The difficulty with this site on the ribonuclease P protein component is that it mixes very different kinds of chemistry. Flexible lysines and arginines lie alongside an aromatic patch and exposed backbone, so a binder has to accommodate a lot of positive charge while covering nonpolar surface and satisfying the polar groups it buries.

Target sequence: MEKLRKSKEFNRVYNKGKKLSGKYILIFEYNAKSQRLGFVASKKTGNSVYRSRAKRLLREAARLNIDLFRLDKEYVLVAKSIFKDKMKEIKYQDIEQDLKNIFKRKKNI

The starting design was a helical minibinder of 77 residues: DEEEEAAEIMFEIALDLSEEFGLSEKEKQRIFKEAEEAAEIASLEEVKALQDLVDNASPEEMMKAFLEFVEKMRKRQ

Backbone model:
């Protein structure tokens, strides 16, 4: 799994990309030459420990489900503020299912 | 690696600021652009120190710390 490397790249995907919303995750996607992913948790997610755990859950869900992501796009995955309220209750499986649901809804046209 | 982590943190700080003050779209774009430029100059250690400062700050203190950091990085260029 290749990652975004520059703040400029995060900026481009977040501010110009298409938004896909789930229960726990926001995904921004933008056309690119290759697949790269970035993971973000702001102060809305909680303290530094909570932000680190949220980003880890997003990274693991994406890594284990990388086939959901297109090879010609870059993505930014953002942990939503629901993490602050439910950090102790949120399990990996909740995040993985949310990720799958987001991409399933995208394909239902 | 350190470049990826610094970029991620600087973006997260800019995101927090852009949402905190009811900024105009022009002001938000300025904040994101300033964070981009600072991220190209600052070390990961400096970016982490800014993050710790901002995490413990009021909204006004967050903006002041950010702007001082950006100016410090500009002078280093």

All structures and outcomes here were computed, by predicting each complex and scoring its interface, and none was measured. Substitutions always refer to the binder. Its helix 1 supplied most of the starting contacts, with help from helices 2 and 3.

F11L made the modelled interaction much weaker than in the starting design. On helix 1, the binder's F11 had rested against target F10, N11, Y14 and V40, whereas leucine reached only F10 and V40. The broad aromatic ring was probably needed to span this patch.

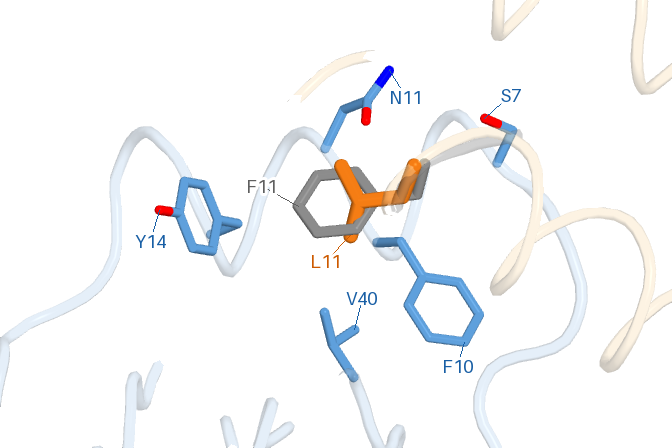
F11L is shown with target S7, F10, N11, Y14 and V40, with the old side chain in gray, the new one in orange and target residues in blue. In every panel, a dashed line is a polar contact in that particular model; the text counts only contacts that most of the models share.

E12I was far inferior to the start by the score. The helix 1 glutamate had formed a salt bridge with target K55 and a hydrogen bond to the backbone of target A41. Isoleucine kept contact with target V40, but its side chain can make neither polar interaction, which likely explains the loss.

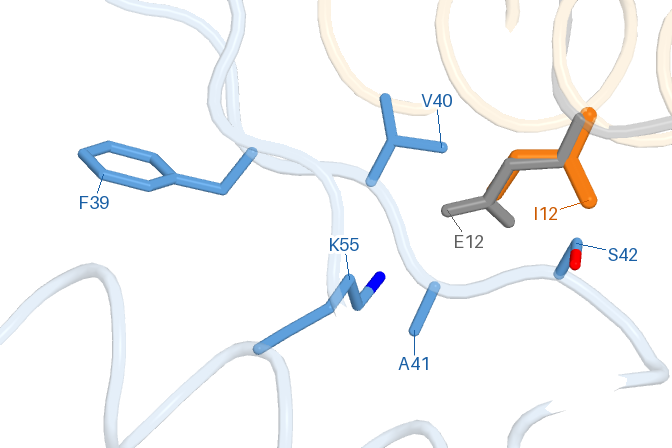
E12I is shown beside target F39, V40, A41, S42 and K55.

E4K+A35I left the modelled interaction about unchanged, so the starting design stayed. On helix 1, lysine still lay against target K3 and R5, although the salt bridge to K3 became a pairing of like charges. On helix 2, isoleucine only grazed target S7, as alanine had.

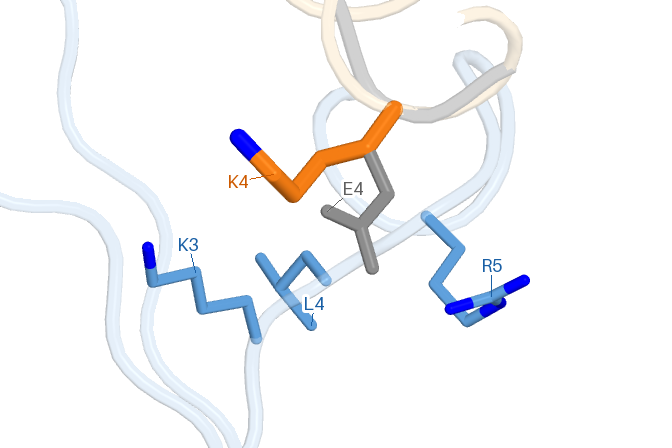
E4K appears with target K3, L4 and R5.

E4Q alone strengthened the modelled interaction and became the current lead. Glutamine gave up the salt bridge to target K3, stayed against target R5 and hydrogen bonded to the backbone of target L4. Binder L15 also gained contact with target S42. An amide can donate a hydrogen bond where a carboxylate cannot, and is cheaper to desolvate, either of which may have helped.

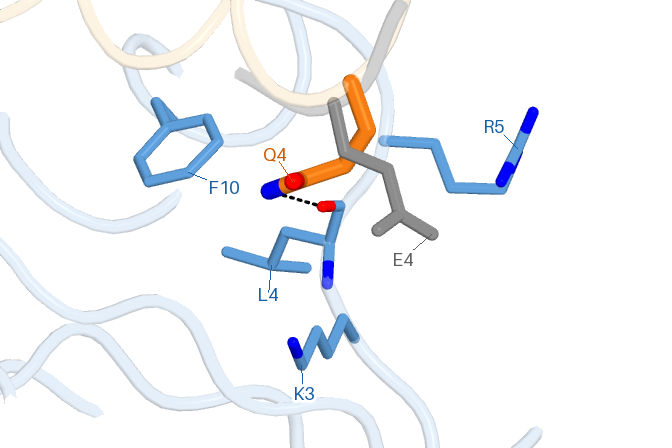
E4Q is drawn with target K3, L4, R5 and F10.

With E8Q+E12D, the design scored far below the current lead. Both helix 1 glutamates had paired with target K55, and this variant neutralized one and shortened the other. The prediction could not place the binder reliably, so there were no new contacts to interpret. Disrupted pairing with K55 is plausible, but neither substitution can be singled out.

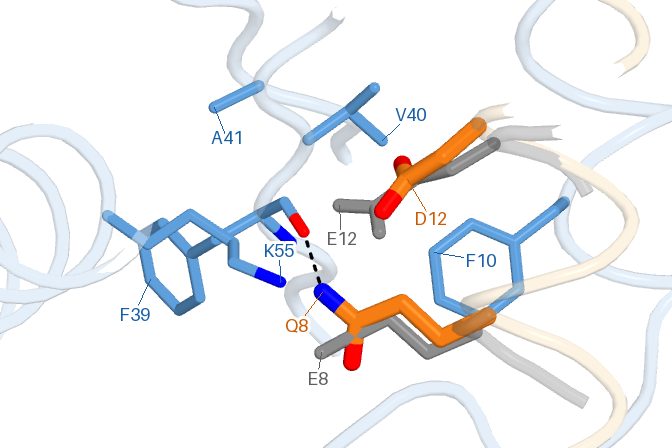
E8Q+E12D is shown with target F10, F39, V40, A41 and K55.

Q51R was superior by the score and joined E4Q in the current lead. The helix 3 glutamine had hardly reached the target's R51 (the shared number is a coincidence), and the new arginine sat close to that same residue. Like charges would ordinarily repel, so the contacts do not explain the gain.

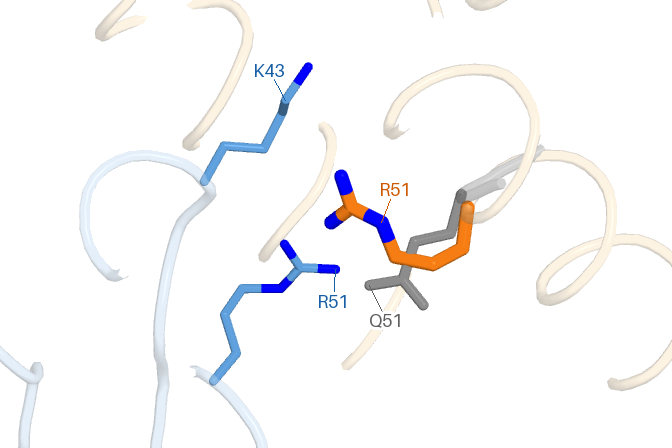
Binder Q51R appears beside target K43 and R51.

A7T weakened the modelled interaction sharply. The helix 1 alanine had fitted against target K6 and S7, and threonine kept both while adding target F10. Despite the extra contact, a beta-branched side chain may have crowded this spot or suited the helix less well.

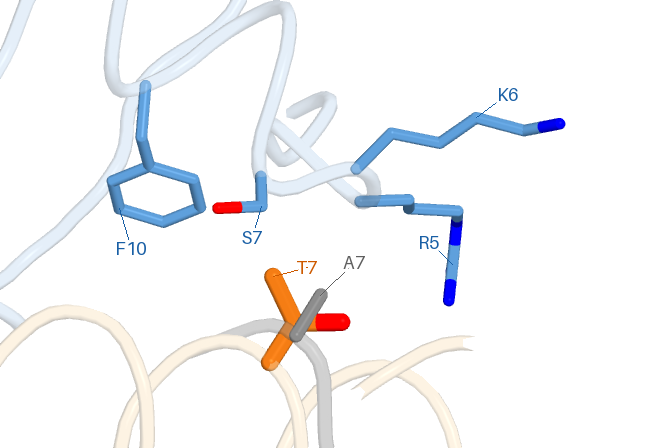
A7T is drawn with target R5, K6, S7 and F10.

K33S made no appreciable difference to the score and was not kept. The helix 2 lysine had only brushed target N11, and serine had no consistent partner, suggesting a peripheral position.

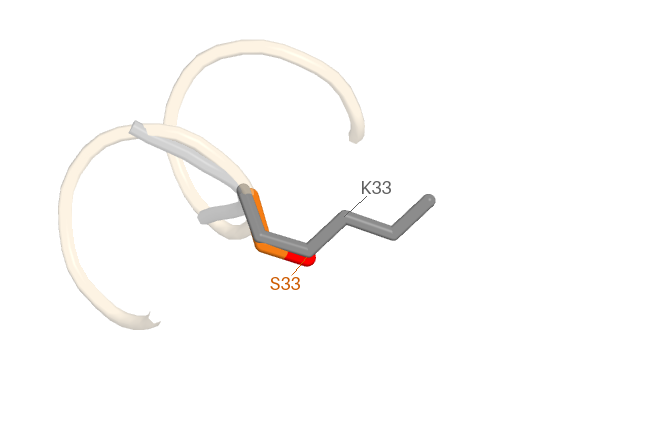
K33S is shown with no target residue near enough to draw.

R30E+R51E gave a much weaker modelled interaction. Binder position 30, on helix 2, had no steady contact before or after. Binder E51 formed the salt bridge with target R51 that one might expect, but binder L15 and E19 lost their contacts with target S42, and E19 also left target K44. The new charge pair evidently did not outweigh the costs, which could have come from either substitution.

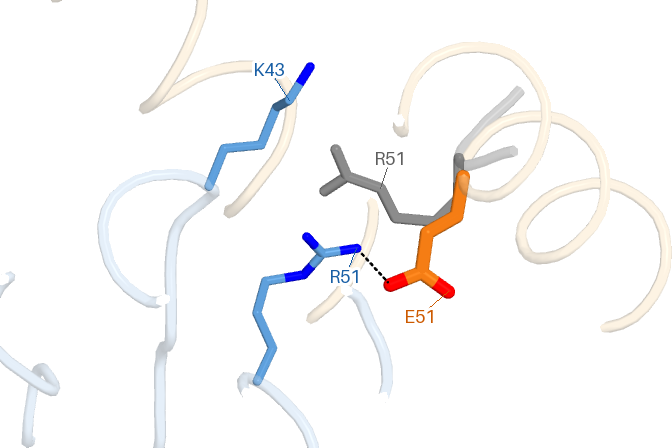
Binder R51E is shown with target K43 and R51.

M62Q proved far inferior by the score. On helix 4, methionine had made only marginal contact with target K43, and glutamine hydrogen bonded to it. Binder D16 gained a salt bridge to target R51, while binder R51 moved away from that residue and binder F32 lost target N15. These exchanges do not clearly account for so large a drop, though methionine may have supported the binder's own packing.

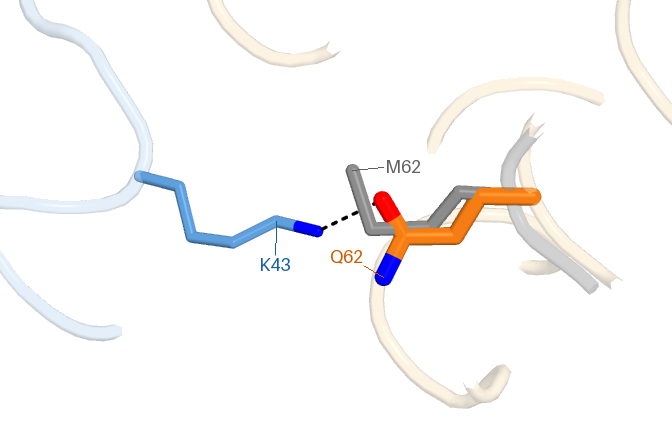
M62Q appears next to target K43.

Q4F+M62L greatly weakened the modelled interaction. Phenylalanine stayed against target R5 but lacked glutamine's hydrogen bond to the target L4 backbone. Leucine, like methionine, scarcely met target K43, and binder F32 again lost target N15. That recurring loss hints at a structural role for binder M62, although the effects of the pair cannot be separated.

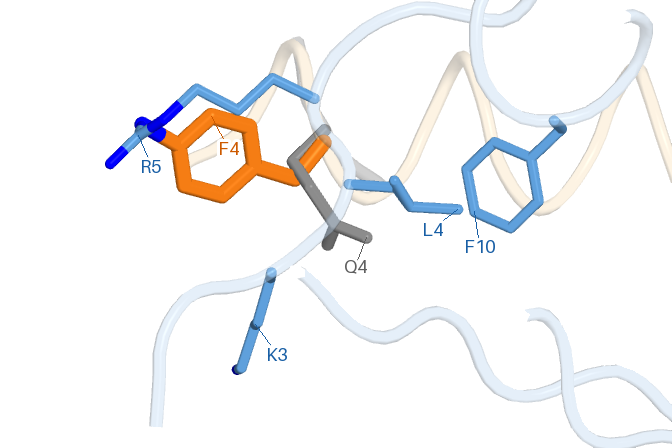
Q4F is drawn with target K3, L4, R5 and F10.

A7G+F21L made the modelled interaction stronger, and both substitutions entered the current lead. Where alanine had pressed against target K6 and S7, glycine only skimmed the surface, and binder loop position 21 had no steady target contact in either form. Binder E3 gained packing against target K6 and the backbone of binder A57 hydrogen bonded to target K43, although binder Q4 lost its bond to target L4. Less bulk at position 7 may have let the binder settle differently, which would fit the threonine result, but F21L could also have contributed.

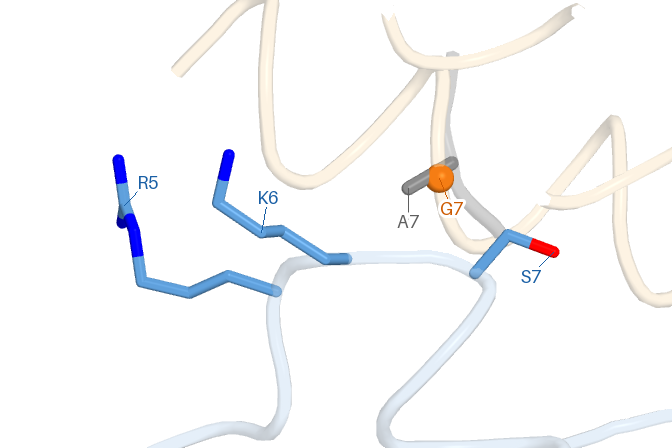
A7G is shown beside target R5, K6 and S7.

M10F was inferior to the current lead by the score. Both side chains at this helix 1 position made only glancing contact with target S7. However, binder E3 lost its salt bridge to target R5 and its packing against target K6, and binder F32 lost target Y14, so the ring may have acted indirectly by shifting the helices.

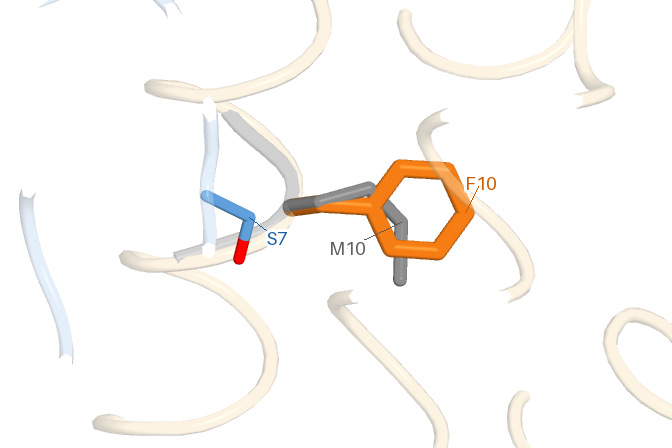
Binder M10F appears with target S7.

V54I scored about level with the current lead and was not carried forward. This helix 3 residue hydrogen bonded to target K43 through its backbone, which isoleucine could do equally well. The bond from binder A57 to the same lysine disappeared without an evident penalty.

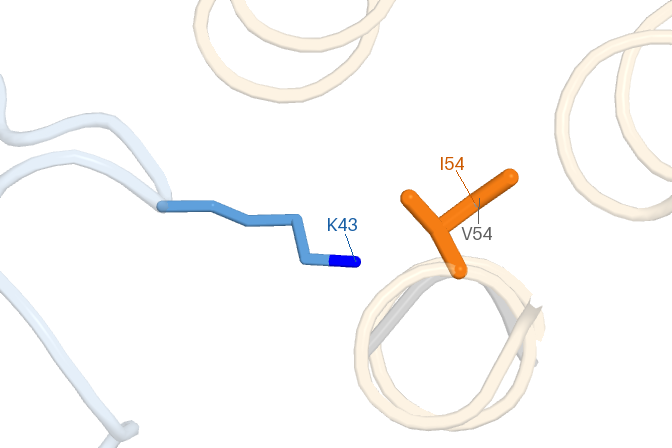
V54I is drawn next to target K43.

After D16L, the modelled interaction was far weaker. The helix 1 aspartate had lain against target S42 and K43 and hydrogen bonded to the K43 backbone. Leucine retained only packing against K43, and binder V54 lost its bond to that residue too. A short hydrogen bond acceptor seems to have anchored this part of the interface.

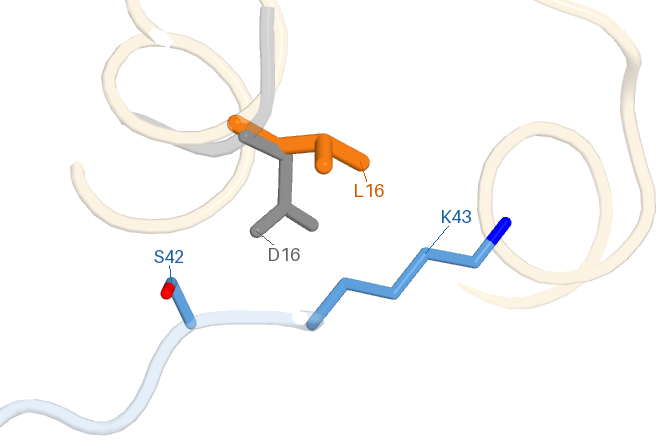
D16L is shown with target S42 and K43.

F11I+D55Y came out far inferior by the score. Isoleucine touched target S7, F10 and N11 but no longer reached Y14 or V40. On helix 3, tyrosine replaced the salt bridge to target R51 with packing against target K43 and R51 and a backbone hydrogen bond to K43. Losing the ring at position 11 is a likely contributor given F11L, but D55Y was never tested alone.

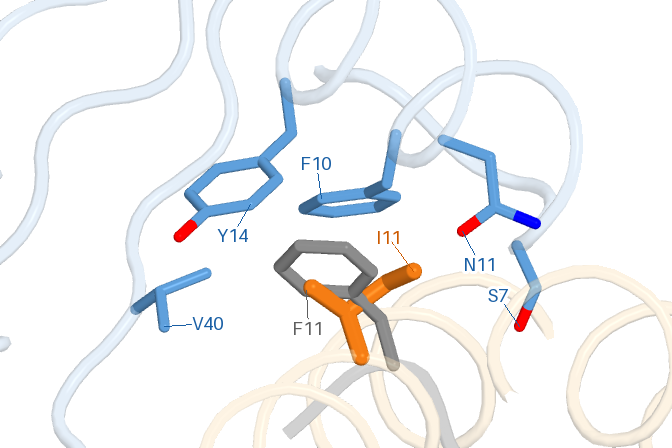
F11I appears among target S7, F10, N11, Y14 and V40.

Q4R left the modelled interaction essentially as strong as before, and glutamine stayed in the current lead. Arginine lay against target K3 and R5, just as glutamine did by this stage, while bringing a like charge near K3. The position appeared to tolerate long polar side chains even without charge complementarity.

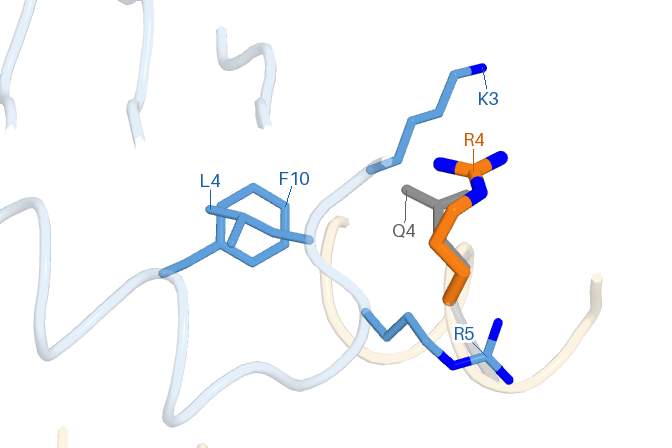
Q4R is drawn with target K3, L4, R5 and F10.

E12D+E36F produced a much weaker modelled interaction. Aspartate preserved the bonds to target K55 and the A41 backbone but lost packing against target V40. On helix 2, phenylalanine gave up glutamate's hydrogen bond to target N11 and its contact with K8, lying instead against target S7, F10 and N11. Binder Q4 and E8 picked up contacts along target L37 to F39, suggesting that helix 1 had shifted. Both variants containing E12D fared badly, but neither isolated it.

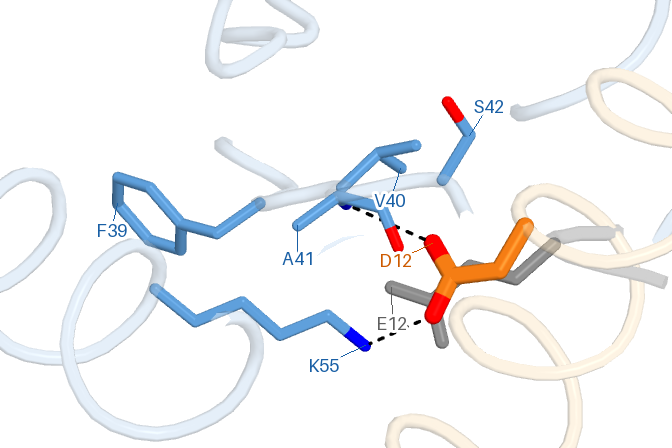
E12D is shown beside target F39, V40, A41, S42 and K55.

The best design overall carried E4Q+A7G+F21L+Q51R. It was far superior to the start by the score, and its interface was predicted with confidence.

Final sequence: DEEQEAGEIMFEIALDLSEELGLSEKEKQRIFKEAEEAAEIASLEEVKALRDLVDNASPEEMMKAFLEFVEKMRKRQ

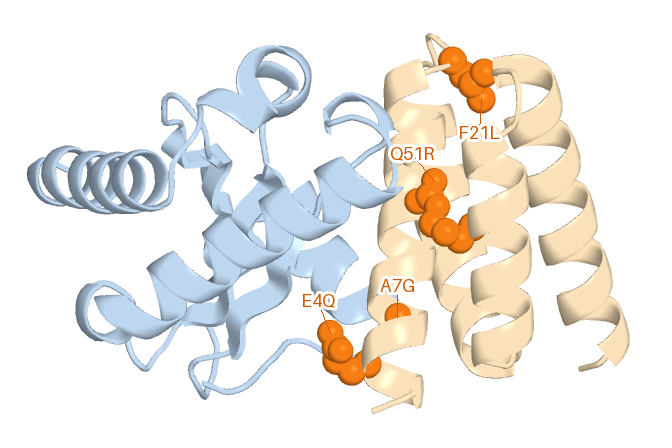
The whole final complex is shown with the target in pale blue, the binder in pale orange and the side chains that differ from the start as orange spheres.

For this target, the predictions favor a binder whose helix 1 places an aromatic ring among well positioned acids. Binder F11 covers the target patch of F10, N11, Y14 and V40, binder E12 engages target K55 and the A41 backbone, and binder D16 holds the target K43 backbone. Aliphatic replacements were very costly at each of these positions. Supporting contacts in the final model include salt bridges from binder D1, E3 and E40 to target R5 or K6, from binder E8 to target K55 and from binder D55 to target R51, along with binder F32 and E36 around target N11, though their individual contributions were not isolated.

Around that core, the predictions favor glutamine or arginine at binder position 4, a very small residue at 7 (glycine was tested only together with F21L), arginine at 51 and the original methionines at 10 and 62. They argue against adding bulk at position 7, trading backbone hydrogen bonds for nonpolar contact, or assuming that every extra acid will help simply because the target is basic.